Designing a minibinder against a Glycoside Hydrolase Family 16 protein

The target is a Glycoside Hydrolase Family 16 protein from Diversisporales, possibly one domain of it.

Target sequence: MMHYGTVSVEMKANGVGGVVTALCLMSREGDEFDWETVGKDIEHAQTDYFYKGVHKTGVDGIIHAFPDGGTIDSDYHTYTIEWGPKRTIWSIDGFTVRTLERSSNFEDGVYKYPNKPSYIKLSLWDGSGCNGTAKWSNGPINWDESPDTYVSYIRKVNITCNPEYNKVITDNDDELSD

Starting binder: MKITILFDDDGLLIEAKEDDDRVEVELPIDPSKLPANSNLNVKLLLHKKSDGGKKGSAEIEKVSFTYVDR

The predicted pose of the binder on its target:
Amino acid sequence: MMHYGTVSVEMKANGVGGVVTALCLMSREGDEFDWETVGKDIEHAQTDYFYKGVHKTGVDGIIHAFPDGGTIDSDYHTYTIEWGPKRTIWSIDGFTVRTLERSSNFEDGVYKYPNKPSYIKLSLWDGSGCNGTAKWSNGPINWDESPDTYVSYIRKVNITCNPEYNKVITDNDDELSD
Amino acid sequence: MKITILFDDDGLLIEAKEDDDRVEVELPIDPSKLPANSNLNVKLLLHKKSDGGKKGSAEIEKVSFTYVDR
């Protein structure tokens, strides 16, 4: 699992309303960082984060235009999450679009900033399942009037763990046990 | 479904979870074991259900790995 570090992927996401394609960092404790694309709104991509599963609706989610123009489905774009102990940076195609400062998230004596070891997750899903999700994803998908298949492509996954916080396995310390 | 991609003496375990309308590719092992300048490629599909269900059926078609420094 990554405990601070950088993940970068090239993604050509499907542009049909209701189709969601995402890059996430996610902990077992509910810490999360997201890059998400939803169809129909093809000129934007979204960033989000959660602290221990808590989300400030309308505040933590931010929608971004592509800095050089383009759409989620016209070609590959590079999506990056640079997760540091004191700040997180989201980038599109090498351009910084969001910075989250840990110091800005201090409430009730607690820094509400994701700080737990996290998986890297790549996902595709149909947002048609419930009213809120369908509205957010510009669904539902009308499968009666659709092609049989929608595709999203992800490539060039680049991962760099922060060496100060991530133990490089150089001995028998192994977290692969089931 | 577990997929192990071997390179030299190290490996990357990739766990794919296919749940009805969602596919997720998880990297649950230490990602610092990935070789430098490598590419992981994933193709994710969302299919129309043959039974006329309201939601699509998600799957993974391809997982491949390529060294870039060659």
């Amino acid at each position: 699992m990554m405990h601070y570090g950088t993940v970068s992927v090239e993604m050509k996401a499907n542009g049909v309303g209701g189709v969601v394609t995402a890059l996430c960092l996610m902990s077992r404790e509910g810490d999360e960082f997201d890059w998400e694309t939803v169809g129909k709104d093809i000129e934007h991509a979204q960033t989000d984060y959660f602290y221990k599963g808590v989300h400030k609706t309308g505040v933590d989610g931010i929608i971004h235009a592509f800095p050089d123009g383009g759409t989620i489905d016209s070609d590959y774009h590079t999506y990056t999450i640079e997760w540091g102990p004191k700040r997180t940076i989201w980038s599109i195609d090498g351009f910084t679009v969001r910075t989250l400062e840990r110091s800005s998230n201090f409430e009730d004596g607690v820094y509400k900033y994701p700080n737990k070891p996290s998986y890297i997750k790549l996902s595709l899903w149909d947002g048609s399942g419930c009213n809120g999700t369908a509205k957010w994803s510009n669904g539902p998908i009308n499968w009666d009037e659709s092609p049989d298949t929608y595709v999203s492509y992800i490539r060039k996954v680049n991962i760099t763990c922060n060496p100060e916080y991530n133990k490089v396995i150089t001995d028998n310390d192994d977290e692969l046990s089931d | 479904m577990k997929i192990t991609i071997l390179f030299d003496d190290d490996g990357l375990l990739i766990e794919a979870k296919e749940d009805d309308d969602r596919v997720e590719v998880e990297l649950p092992i230490d990602p610092s074991k990935l070789p430098a300048n490598s590419n992981l490629n994933v193709k994710l599909l969302l299919h129309k259900k043959s039974d006329g269900g309201k939601k699509g059926s998600a799957e993974i078609e391809k997982v491949s790995f390529t060294y870039v420094d060659r």

Every structure and binding outcome described here is computed, not measured.

Round 1 tries R22->I + E26->D in the binder's third strand. On this prediction, the pair would make binding weaker. It removes a positive charge and shortens an acid, but neither design settles into a reliable position on the target, so contacts cannot explain the difference. The starting design remains the incumbent, the best so far.

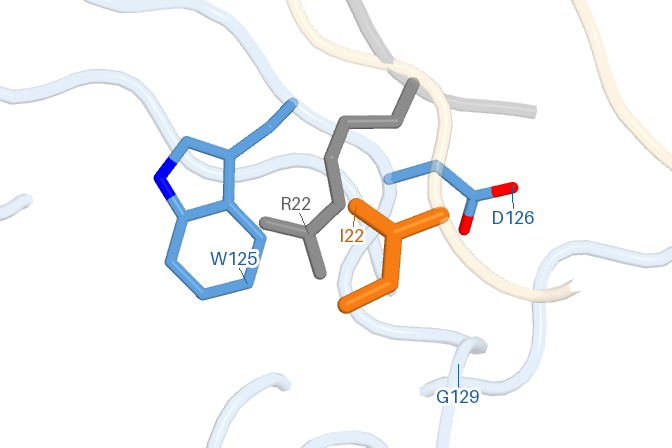
R22->I near target W125, D126 and G129, with the old binder overlaid on the new pose, the old side chain gray, the new orange and target residues blue. These views use one predicted model apiece and draw its polar contacts as dashes; a bond that most other predictions lack is treated as absent in the text.

Round 2 tries E26->A + L34->I + K43->L + K48->M, spanning strand 3, a loop and strand 4. Per the model, these probably lower affinity. Three charged side chains become nonpolar, yet the binder's placement stays uncertain, leaving no contacts to interpret.

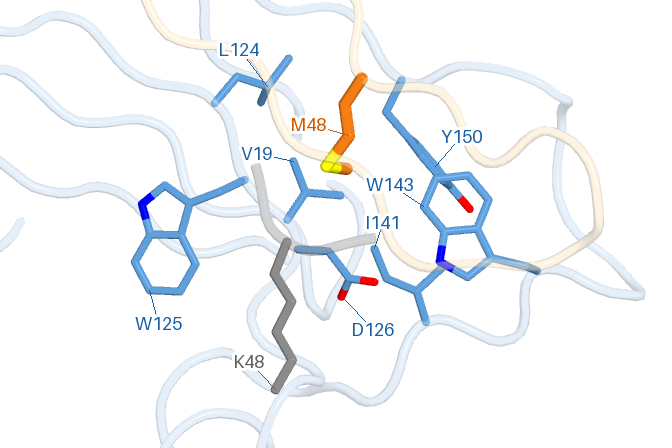
K48->M near target L124, W125 and W143, with the old binder overlaid on the new pose.

Round 3 concerns L44->M + H47->T in strand 4: predicted binding improves greatly. The binder now has a definite placement. Its M44 rests against target S123 and L124 and forms a backbone hydrogen bond with target S152, while T47 only grazes target W143, D148 and T149. Flexible, unbranched methionine may fit better than leucine, and threonine suits strands, but the two effects cannot be separated. Both substitutions carry forward.

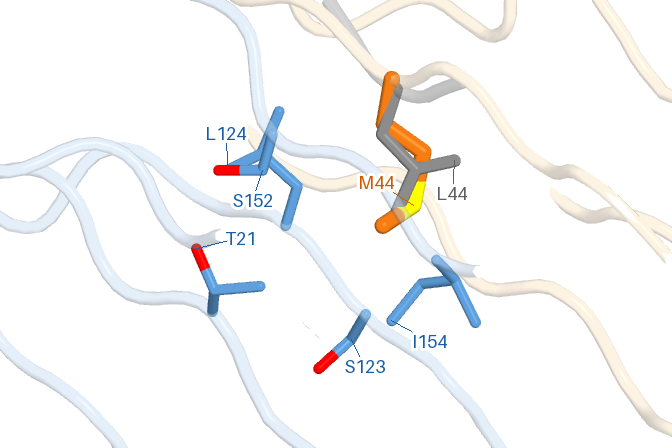
L44->M beside target S123, L124 and S152.

In round 4, introducing R22->I + L27->W into strand 3 sharply lowers predicted affinity. In the incumbent, R22 lies against target W125, while L27 pairs its backbone with target I120 and nestles among I120, L122, V157 and I159. The variant cannot be placed reliably. Tryptophan may be too bulky for that aliphatic cluster, though losing the arginine could also matter.

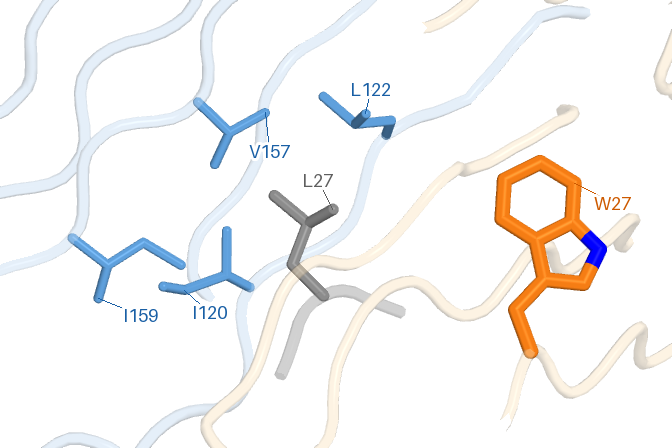
L27->W overlaid on the incumbent's pose, among target I120, L122, V157 and I159.

Round 5 brings L40->E + M44->P + L46->A + G53->Q, which seems to hurt modelled binding badly. Binder L40, M44 and L46 pair the backbone of strand 4 with target K156, S152 and Y150, and L46 also contacts target V19, L124, W125, D126 and W143. Binder G53, in strand 5, merely brushes W143. No dependable complex remains. Proline cannot donate a backbone hydrogen bond, alanine fills little space, and glutamate puts charge where L40 met target V157, so several causes are plausible.

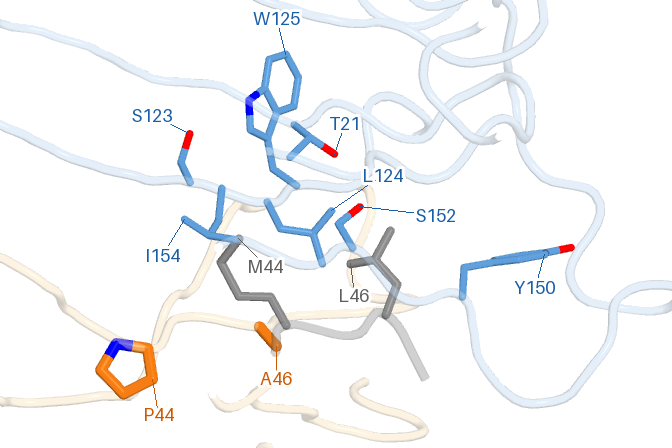
L46->A + M44->P overlaid on the incumbent's pose, near target L124, Y150 and S152.

Round 6 tries E24->Y + V25->Y + K54->P + G56->L in strands 3 and 5. On this prediction, binding would be far weaker. The incumbent's E24 forms a salt bridge with target K121, the backbones of V25 and G56 bond to target L122 and D126 respectively, and K54 skims target S128 and W143. The variant has no clear placement, perhaps because it loses the charge pair while adding considerable bulk.

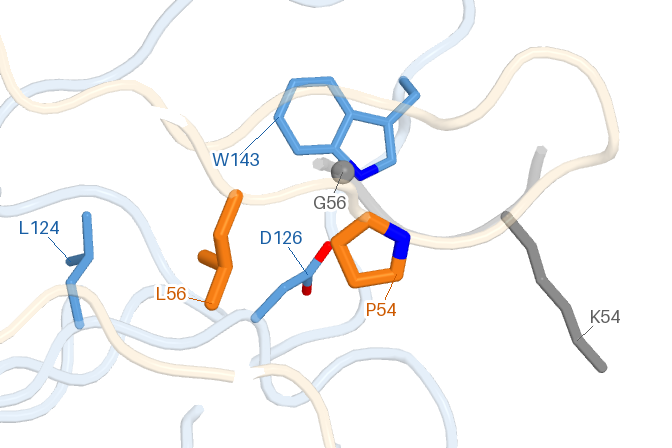
K54->P + G56->L overlaid on the incumbent's pose, near target L124, D126 and W143.

Round 7 tries F7->D + E24->D. Per the model, this probably boosts affinity. In strand 3, D24 keeps the salt bridge to target K121 and adds a hydrogen bond to S123. Binder R22 and K48 gain hydrogen bonds to target S123 and the S146 backbone respectively, and V42 now meets target L122. Loop position 7 makes no lasting target contact in either form. The shorter acid may seat the strand better, though an indirect contribution from D7 remains possible. Both join the incumbent.

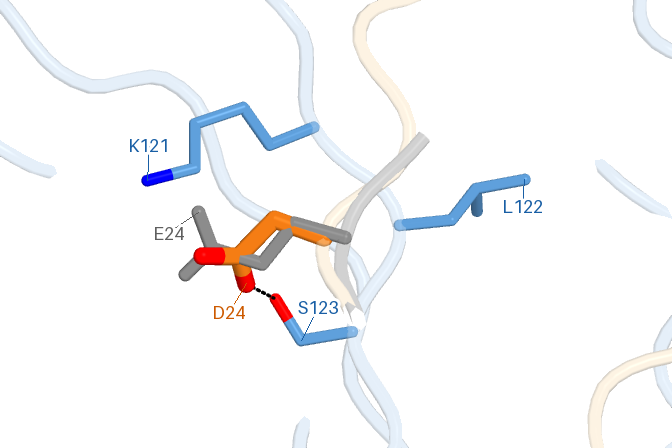
E24->D beside target K121, L122 and S123.

In round 8, introducing L46->T + K55->R greatly lowers expected affinity. Binder L46 had filled the largely hydrophobic patch around target L124, W125 and W143, while K55 in strand 5 lay against target S128 and G129. The placement now becomes uncertain. Arginine preserves the charge, so the smaller, more polar threonine is the likelier cause, although it is not tested alone.

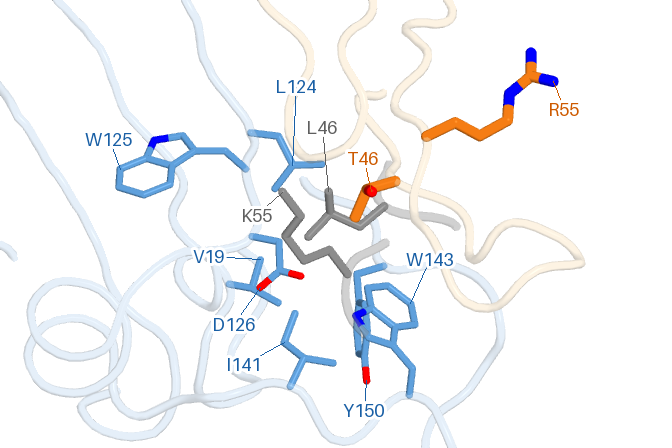
L46->T + K55->R with target L124, W125, W143 and Y150.

Round 9 concerns R22->Q + V42->L: predicted binding worsens greatly. Glutamine removes a positive charge near target K121, but replaces an arginine that engaged target S123 and W125. In strand 4, V42 touches target L122 and pairs with the I154 backbone. Leucine is larger and less inclined to form strands, which may help explain why no convincing complex emerges.

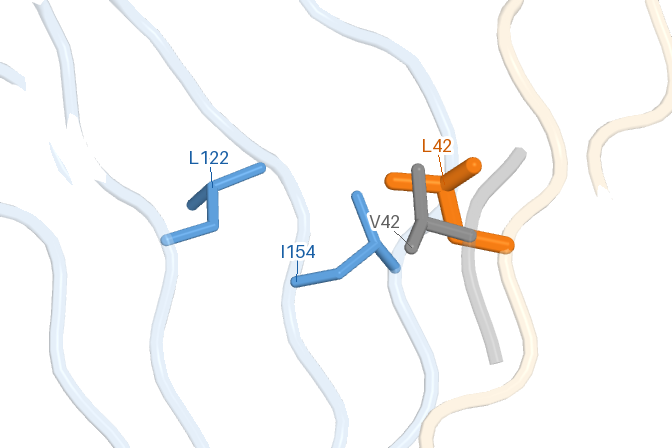
V42->L beside target L122 and I154.

Round 10 brings D24->Y + N39->Y + L46->N + K48->V, which seems to hurt computed binding severely. The incumbent's K48, in strand 4, lies against target W143 and D148 and bonds to the backbones of W143, S146 and D148, while N39 touches target K156. The variant finds no settled position. Valine lacks lysine's reach and amino group, Y24 cannot form a salt bridge with target K121, and N46 offers a polar amide to a hydrophobic patch. Any of these could contribute.

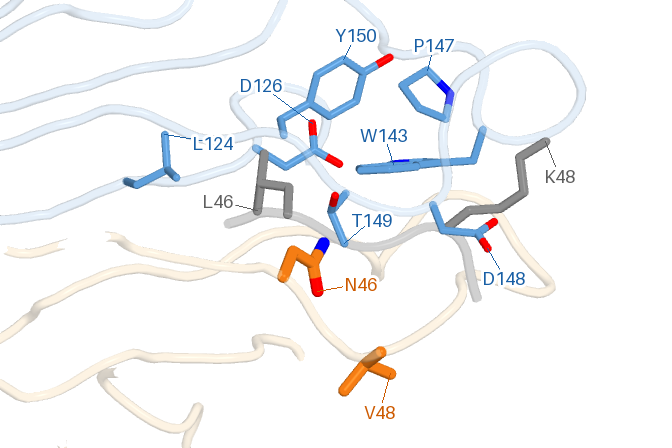
L46->N + K48->V near target L124, W143, D148 and Y150.

Round 11 tries N41->Q + L45->R + K48->F + A58->G in strands 4 and 5. On this prediction, binding would be much weaker. The binder shifts, and F48 takes over the hydrophobic patch and the backbone bond to target Y150 that L46 held. Binder position 41 trades target R155 for a glancing contact with K156, R45 touches target Y153 as well as V151, and position 58 loses its faint contact with target L124. Despite new contacts elsewhere, hydrogen bonds to target S123 disappear. Phenylalanine may be pulling the strand out of register.

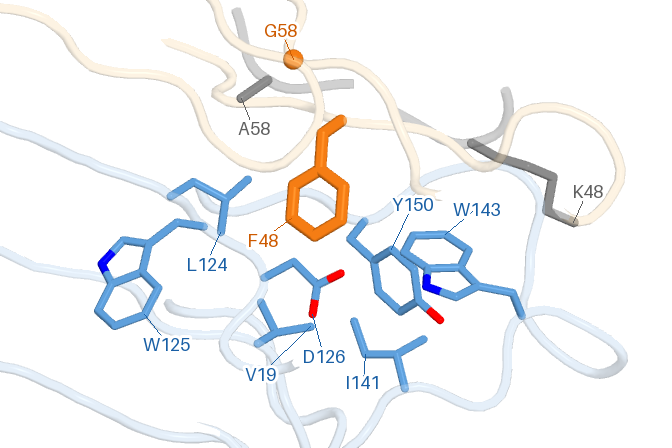
K48->F + A58->G near target L124, W143 and Y150, with the old binder overlaid on the new pose.

Round 12 tries V23->E + P28->V in strand 3. Per the model, affinity probably falls steeply. Binder V23 had both packed and paired with target L124, whereas E23 makes no stable contact. The binder slides so that V25 takes that role, and D21 loses its backbone bond to target D126. Binder position 28 moves from grazing target I159 to resting on Y119. Glutamate's charge may be unwelcome beside nonpolar L124.

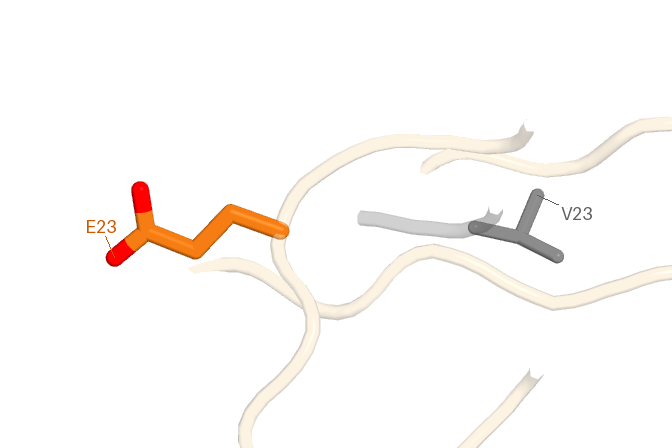
V23->E with the old binder overlaid on the new pose and no target residue close enough to draw.

Round 13 concerns L40->K + K55->F: predicted binding worsens. Binder L40 had paired with the target K156 backbone and leaned on V157, but K40 only skims target I154 and R155. Binder F55 gives up the contacts with target S128 and G129. A new salt bridge from binder K54 to target D126 apparently does not compensate. The loss is consistent with position 40 preferring a nonpolar side chain.

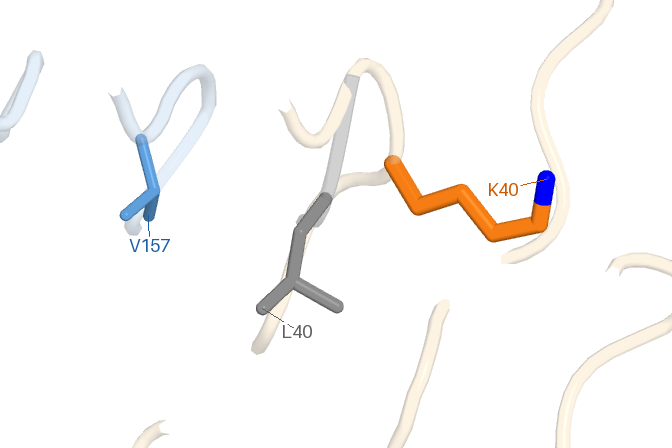
L40->K beside target V157.

In round 14, introducing R22->F + N41->L + L45->M + L46->M sharply lowers modelled affinity. Binder R22 had engaged target S123 and W125, N41 touched target R155, L45 touched target V151, and L46 filled the hydrophobic patch. All the replacements are nonpolar, yet the variant cannot be positioned with confidence. Shape and polar contacts may matter as much as hydrophobicity.

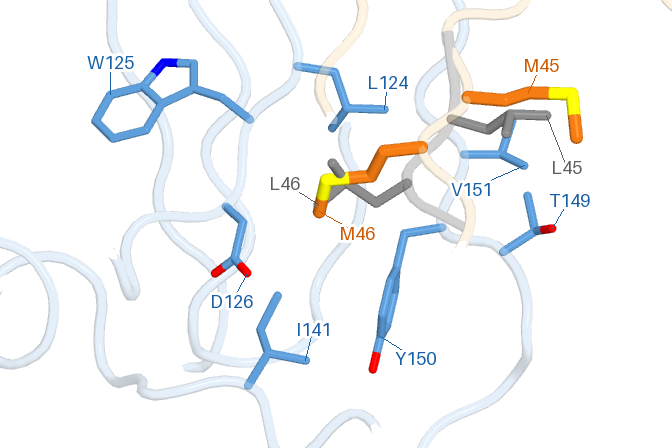
L46->M + L45->M near target L124, W125, Y150 and V151.

Round 15 brings R22->W + V23->G, which seems to hurt predicted binding heavily. Glycine removes the side chain that met target L124 and may loosen strand 3, while tryptophan may not reproduce arginine's fit against target S123 and W125. No trustworthy placement remains to distinguish these explanations.

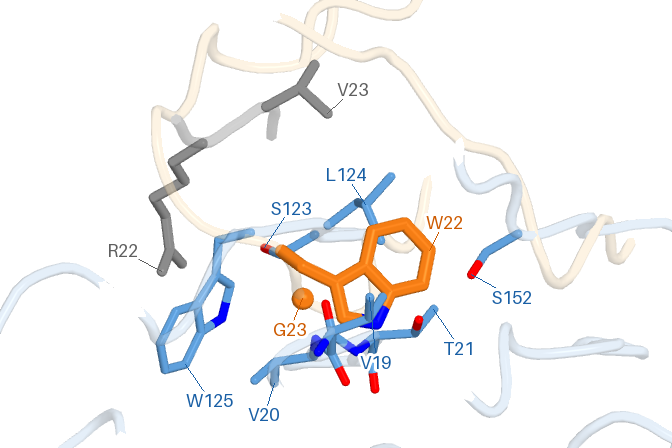
R22->W + V23->G overlaid on the incumbent's pose, near target S123, L124 and W125.

Round 16 tries E26->D + P28->F + S38->A + K43->Y in strands 3 and 4. On this prediction, binding would be stronger. Binder D26 keeps its contact with target Y119 and adds a salt bridge to K121. Where proline only grazed target I159, F28 rests on target M1 and Y119. Binder position 38, previously out of steady contact, now brushes target V157 to I159, and Y43 keeps target Y153 but releases V151.

Elsewhere, binder I29 gains a backbone bond to target M1, P31 meets target N166 and M44 reaches target I154. Replacing proline may let the strand pairing extend, though no substitution is isolated, and E26->D was also part of the weaker pair in round 1. The hydrogen bonds to target S123 and the packing of binder V23 on target L124 are lost, so they appear dispensable. All four substitutions carry forward.

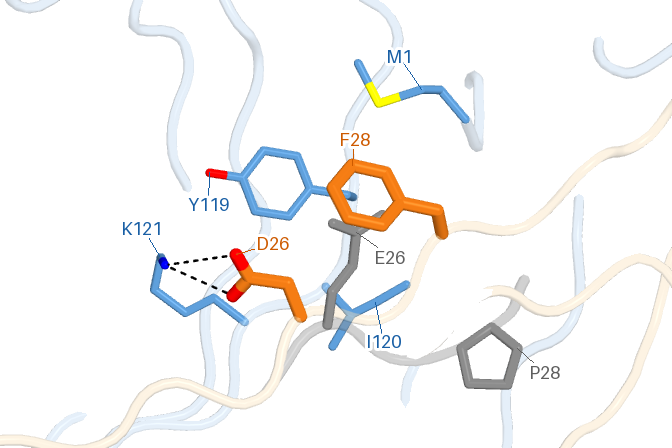
E26->D + P28->F beside target M1, Y119 and K121.

The best design overall is the round 16 incumbent, carrying F7->D + E24->D + E26->D + P28->F + S38->A + K43->Y + L44->M + H47->T. It is predicted to bind far better than the start, with a confidently modelled interface.

Final binder: MKITILDDDDGLLIEAKEDDDRVDVDLFIDPSKLPANANLNVYMLLTKKSDGGKKGSAEIEKVSFTYVDR

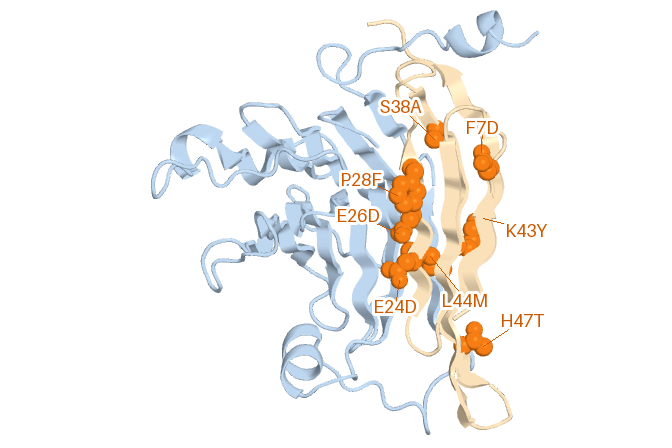
The whole final complex, with the target pale blue, the binder pale orange and side chains that differ from the start as orange spheres.

The predictions favor a binder that pairs two strands with the target's backbone. Binder positions 21, 23, 25 and 27 follow the target from D126 to I120, with 29 continuing onto M1, and positions 37, 39, 40, 42, 44, 46 and 48 follow it from I159 to D148. Nonpolar side chains of suitable size accompany this pairing: binder L27 against target I120 and I159, L40 against V157, V42 against L122, M44 against L122, L124 and I154, and L46 against L124, W125 and W143.

Around that core, the predictions favor aspartates at binder positions 24 and 26 for target K121, aromatics at 28 and 43 for target Y119 and Y153, arginine at 22 against target W125, and lysine at 48 reaching the target backbone at W143 and S146. Because substitutions always came in groups, these individual preferences are inferences. With that caution, the predictions argue against proline or glycine within the paired strands, charge at 23 or 40, extra bulk at 25, 27 or 42, small or polar residues at 46, and nonpolar replacements for R22 or K48.